Side-chain replacements in a minibinder against a mycobacterial TetR-type protein

The target was an HTH TetR-type domain-containing protein from Mycobacteriaceae, possibly one domain of it: MAPKPKSTRLSVEDWLEVGYTVLAEEGVRALKVERLCQQAGVTRGSFYWHFEDIDNYRAALVESWNKFLERDRQALSELDSLPPRQRLSAMMGTLVSPQYWMLERAMREWARLDPVAAENIRAADRHLLRTVTKAYRDYGFSPEDAKLRAELTFAAGIGLLHLTGSAEQAQSLAQRERFLDLMLTEAGVASDH

The starting design was a 63-residue minibinder: MDDDDDDDDDGDDDDREEFLSQLAAIAKKVESFFSSFGKSSFLAKYFLNNFLNILFELAIAAA

The site was a mostly helical surface of the target. The binder's first helix lay along target residues R71 to Q86, and its connecting loop reached E17, F68 and R71. Its second helix ran from the target's aromatic Y20, W65, F68 and Y100, across A90, G93 and T94, to L173 and R176.

All structures were predicted by computer, and all outcomes were calculated from the modelled interfaces rather than measured. Each mutant was made from, and compared with, the baseline, meaning the best design up to that point. Replacement positions refer to the binder.

Mutant 1. The replacement was F to R at position 47, in the second helix, where the phenylalanine had rested against target W65, F68 and Y100. The mutant was a better predicted binder and became the baseline. R47 gave up W65 but kept F68 and Y100, formed a salt bridge with target D72 and hydrogen-bonded to the backbone of T94. Arginine probably suited this spot because its long stem could lie against the rings while its charged tip reached polar partners that phenylalanine could not use.

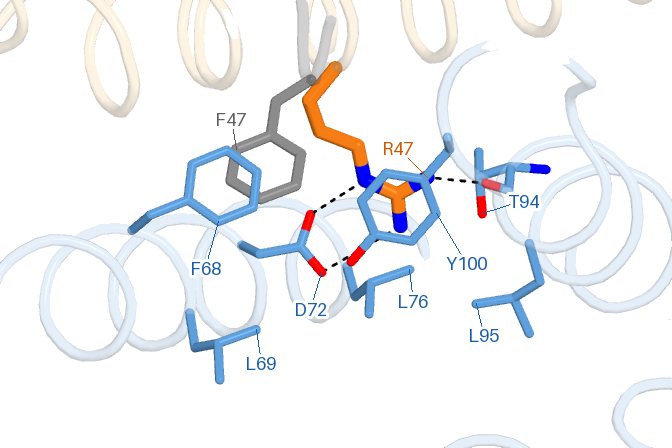
F to R at position 47 near target F68, D72, T94 and Y100, with the old side chain in gray, the new one in orange and target residues in blue. Dashes in these pictures mark polar contacts in a single prediction; a bond that most other predictions lack is treated as absent in the text.

Mutant 2. In the loop, F to P at position 42 changed a residue whose backbone had hydrogen-bonded to target E17. Predicted binding was about the same, and the baseline stayed. Proline, which has no backbone NH to donate, lost the bond but still touched E17. That bond therefore seemed to contribute little.

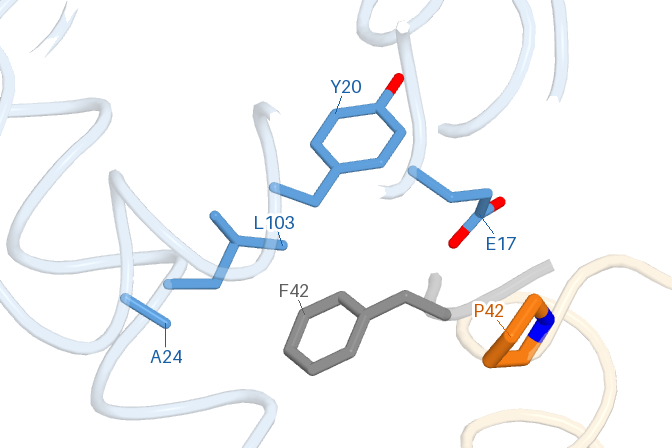
F to P at position 42, with target E17, Y20, A24 and L103.

Mutant 3. Two replacements were combined: F to W at position 33 in the first helix and F to Y at position 51 in the second. F33 had contacted target Q74, A75 and E78, and F51 had contacted A75, L76 and T94. The result was a better predicted binder, and both replacements were carried forward. Each new ring kept the old contacts. W33 added hydrogen bonds to E78 and, through the backbone, to R71, while Y51 bonded to the D72 side chain and the backbone of D72 and L76. Adding a polar group without giving up aromatic packing likely helped, although the contributions of the two positions could not be separated.

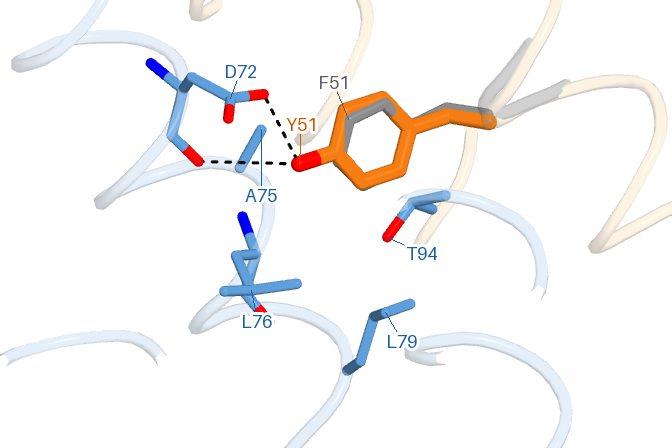
F to Y at position 51, with target D72, A75, L76 and T94.

Mutant 4. L to V at position 43 shortened a second-helix side chain that had sat among target Y20, W65, F68 and L103. This was neither a better nor a poorer predicted binder, so leucine was retained. V43 no longer reached W65 but kept the other partners, and binder F42 gained contact with target T21. The hydrophobic patch apparently tolerated a somewhat smaller aliphatic residue.

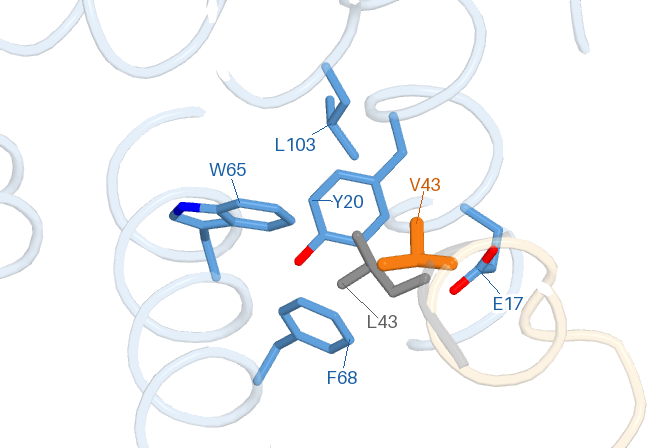
L to V at position 43, with target Y20, W65, F68 and L103.

Mutant 5. The replacements were S to V at position 36 and S to H at position 41, both in the loop, and Y to P at position 46 in the second helix. S36 had only grazed target R71, S41 had hydrogen-bonded to E17, and Y46 had touched Q99. Together they gave a better predicted binder, which became the baseline. V36 settled against R71, as did binder W33, and P46 kept the contact with Q99. H41 lost the hydrogen bond and merely brushed E17 and Y20. Closer packing around R71 may have helped, as may a stiffer backbone near the start of the helix, but no replacement was tested alone.

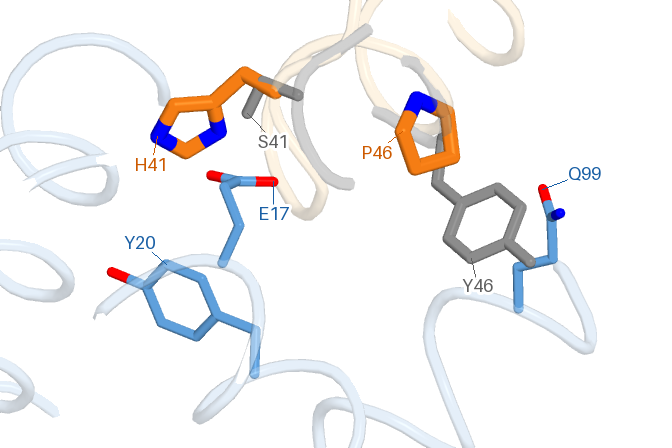
S to H at position 41 and Y to P at position 46, with target E17, Y20 and Q99.

Mutant 6. I to Y at position 54 enlarged a second-helix residue that had lain over target A90 and G93. The mutant was a far poorer predicted binder and was discarded. Y54 left those residues for L173, and the binder shifted, with its F19 losing target P83 and its Q22 losing a hydrogen bond to the S81 backbone. Alanine and glycine let a partner helix approach closely, so there was probably no room for a large ring.

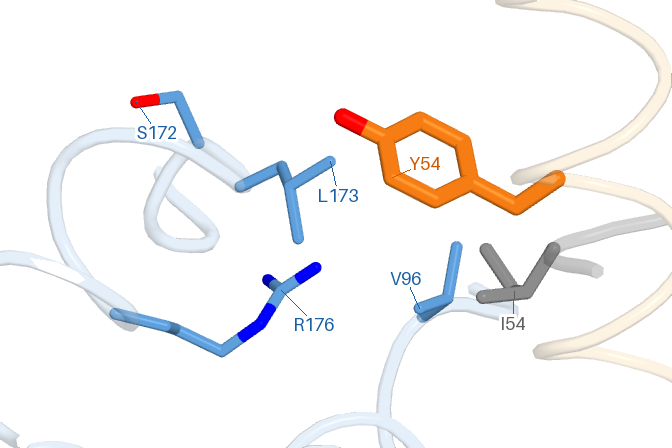
I to Y at position 54 in an overlay of baseline and mutant, with target V96, S172, L173 and R176.

Mutant 7. L to F at position 43 placed a ring where leucine had met target Y20, W65, F68 and L103. A far poorer predicted binder resulted, and the baseline was unchanged. F43 touched the same residues, so its own contacts did not explain the drop. Along the first helix some contacts were gained, while those with target E78, S81 and P83 made by V30, Q22 and F19 were lost. Since valine had been tolerated, the bulkier ring may have disturbed the seating of the binder.

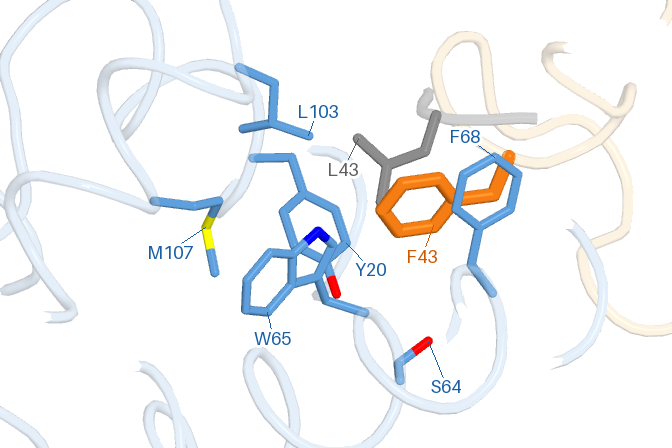
L to F at position 43, with target Y20, W65, F68 and L103.

Mutant 8. I to T at position 54 was paired with A to L at position 61, near the end of the second helix. I54 had covered target A90 and G93, and A61 had been at the margin of L173. The pair made a comparable predicted binder and was not adopted. T54 kept both contacts, while L61 lay against L173 and E177. Threonine, compact and beta-branched like isoleucine, seemed to fit where tyrosine had not, though a loss at one position could have masked a gain at the other.

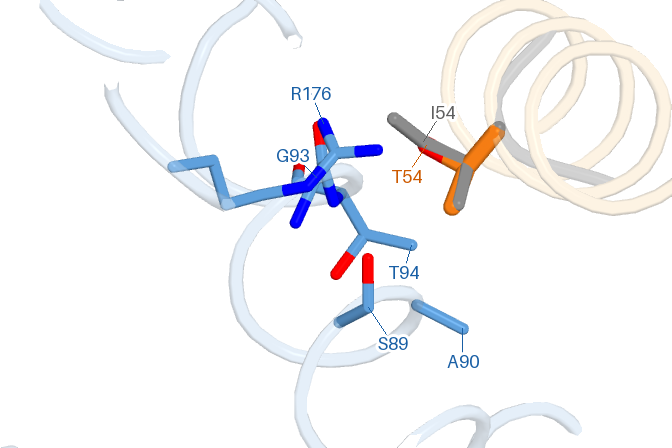
I to T at position 54, with target A90, G93 and T94.

Mutant 9. The second helix received E to G at position 57 and L to V at position 58. E57 had touched target L173 and formed a salt bridge with R176, and L58 had touched Q86. This mutant was a poorer predicted binder and was set aside. G57 made no lasting contact, V58 still met Q86, and binder F19 lost target L82 and P83. Losing the salt bridge and introducing helix-destabilizing glycine were plausible causes, but the valine could also have contributed.

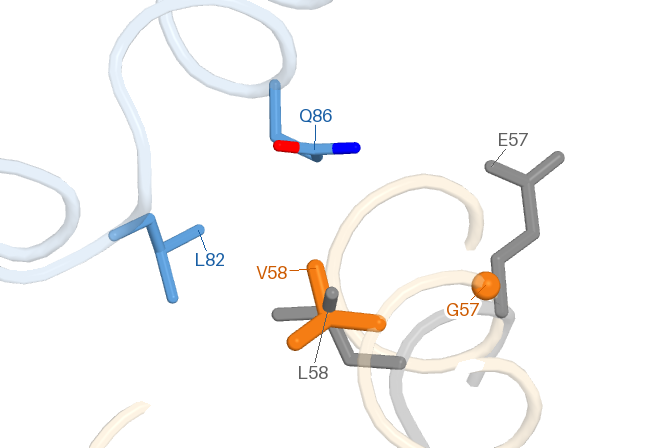
E to G at position 57 and L to V at position 58 in an overlay of baseline and mutant, with target L82 and Q86.

Mutant 10. F to Y at position 42 added a hydroxyl to a loop residue that, in this baseline, contacted target Y20, T21, A24 and L103 and bonded to E17 through the backbone. Predicted binding was essentially unchanged, and phenylalanine stayed. Y42 preserved these interactions and also reached Q99. Unlike that of Y51, its hydroxyl gained no hydrogen bond to the target, which may explain the lack of benefit.

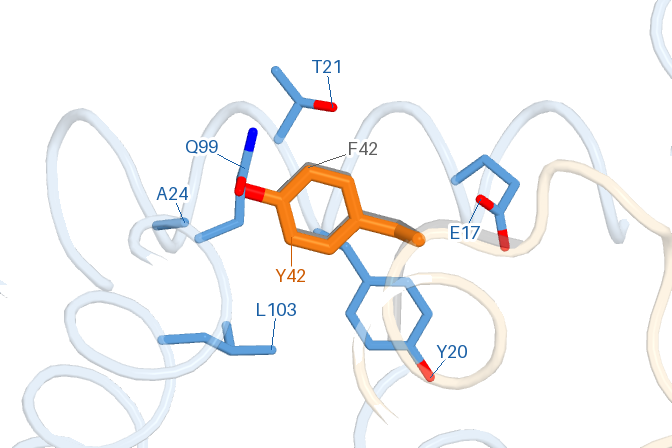
F to Y at position 42, with target E17, Y20, T21, A24, Q99 and L103.

Mutant 11. The loop received V to A at position 36 and F to H at position 37. Both original residues had leaned on target R71, and F37 also on F68. The mutant was a far poorer predicted binder and was not kept. It could not be placed reliably on the target, so its contacts were unknown. Both replacements reduced the loop's nonpolar surface, which may have weakened packing around F68 and R71.

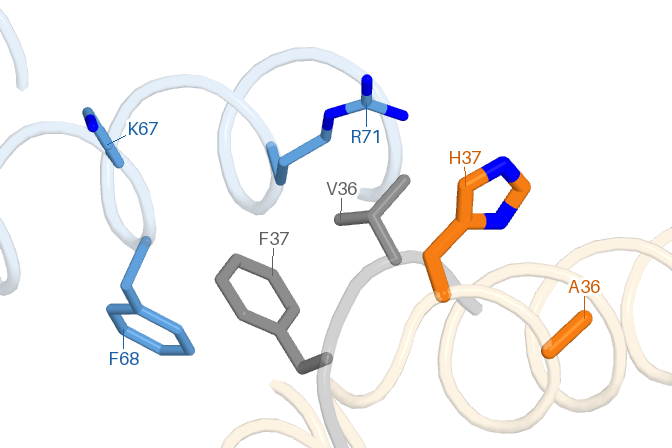
V to A at position 36 and F to H at position 37, with the mutant overlaid on the baseline near target K67, F68 and R71.

Mutant 12. F to L at position 19, in the first helix, accompanied Y to H at position 51. F19 had contacted target L82, P83 and Q86. Y51 had supplied hydrogen bonds to D72 and L76 while lying against A75, L76 and T94. The combination was a much poorer predicted binder, with an uncertain binding position, and was dropped. The shorter histidine may have failed to reach the tyrosine's partners, and leucine may have covered less of the L82 patch.

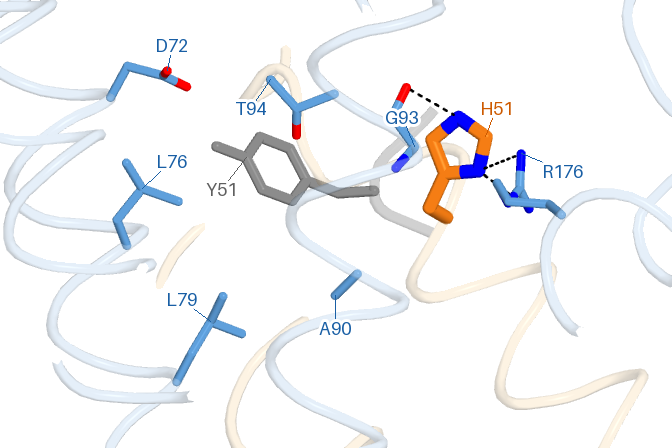
Y to H at position 51, with target D72, L76, L79 and T94.

Mutant 13. The replacements were F to Y at position 34 in the first helix, with I to E at position 54 and L to M at position 55 in the second. F34 had contacted target F68, D72 and A75, I54 had contacted A90 and G93, and L55 had skimmed L79. The baseline remained, as this was a far poorer predicted binder with no dependable placement. Burying a charge against alanine and glycine would likely be costly, but the other replacements could not be excluded as causes.

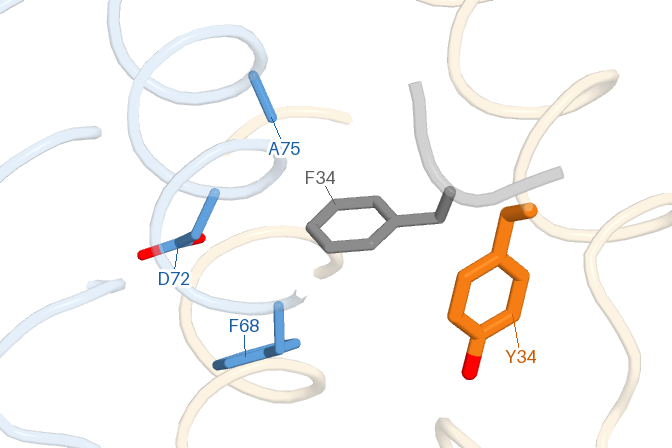
F to Y at position 34, with the mutant overlaid on the baseline near target F68, D72 and A75.

Mutant 14. K to I at position 29, in the first helix, was combined with L to F at position 43 and L to Y at position 58. K29 had lain beside target E78, L43 among Y20, W65, F68 and L103, and L58 against Q86. The outcome was a far poorer predicted binder, which was discarded, and the model gave no trustworthy arrangement of the complex. Phenylalanine at position 43 had caused a large drop alone and may have sufficed here, leaving the other replacements unresolved.

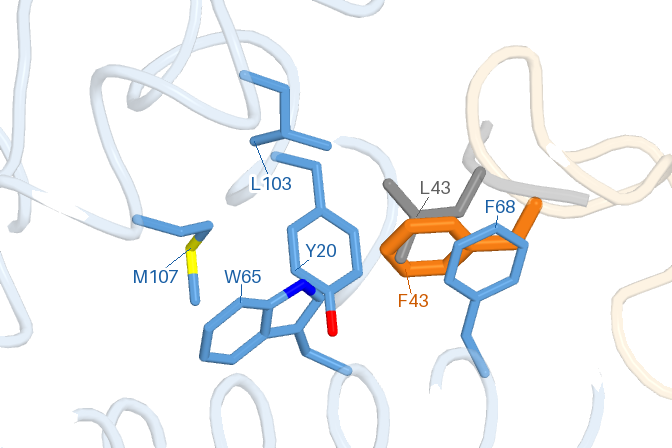
L to F at position 43, with target Y20, W65, F68 and L103.

Mutant 15. The replacements were F to H at position 19, F to Y at position 34 and P to Q at position 46. F19 had covered target L82, P83 and Q86, F34 had met F68, D72 and A75, and P46 had touched Q99. This mutant was a far poorer predicted binder and was not adopted. Y34 kept its contacts and added a hydrogen bond to D72, but H19 had no persistent contact and Q46 only brushed G93, S97 and Q99. Binder Q22, I26 and V30 also lost interactions. The first helix may have loosened without F19, and the added hydrogen bond did not rescue the combination.

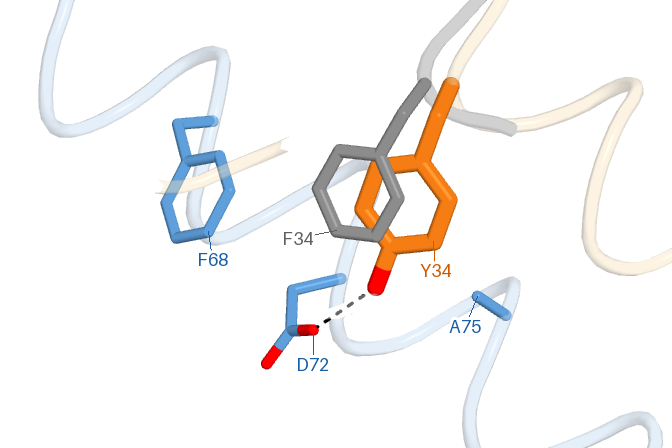
F to Y at position 34, with target F68, D72 and A75.

The best design was mutant 5, a far better predicted binder than the start, with a confidently modelled interface. It carried W33, V36, H41, P46, R47 and Y51: MDDDDDDDDDGDDDDREEFLSQLAAIAKKVESWFSVFGKSHFLAKPRLNNYLNILFELAIAAA

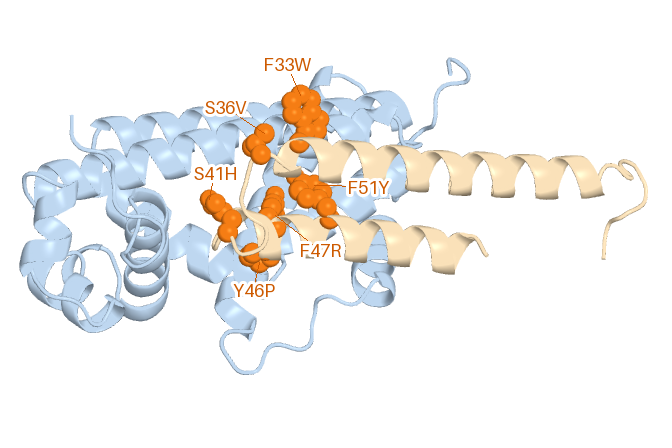
The final complex, with the target in pale blue, the binder in pale orange and side chains that differ from the start as orange spheres.

Overall, the predictions favored broad hydrophobic packing joined to well-placed polar groups around target D72 and E78. Binder position 47 favored arginine, which paired with D72 while staying against the target's aromatic rings. Tryptophan at 33 and tyrosine at 51, tested together, combined packing with hydrogen bonds. Nonpolar V36 and F37 covered target R71, F34 and F37 met F68, F19 covered L82 and P83, and E57 paired with R176, although evidence for these came only from combined replacements.

Fit appeared to matter more than added bulk. The predictions favored leucine or valine at position 43 and a compact, uncharged residue at position 54, whereas position 42 accepted phenylalanine, tyrosine or proline. They argued most clearly against aromatic rings at 43 and 54. Less certainly, they disfavored a charge at 54, glycine at 57, tyrosine at 34, and smaller or more polar substitutes for the aromatic residues at 19, 37 and 51.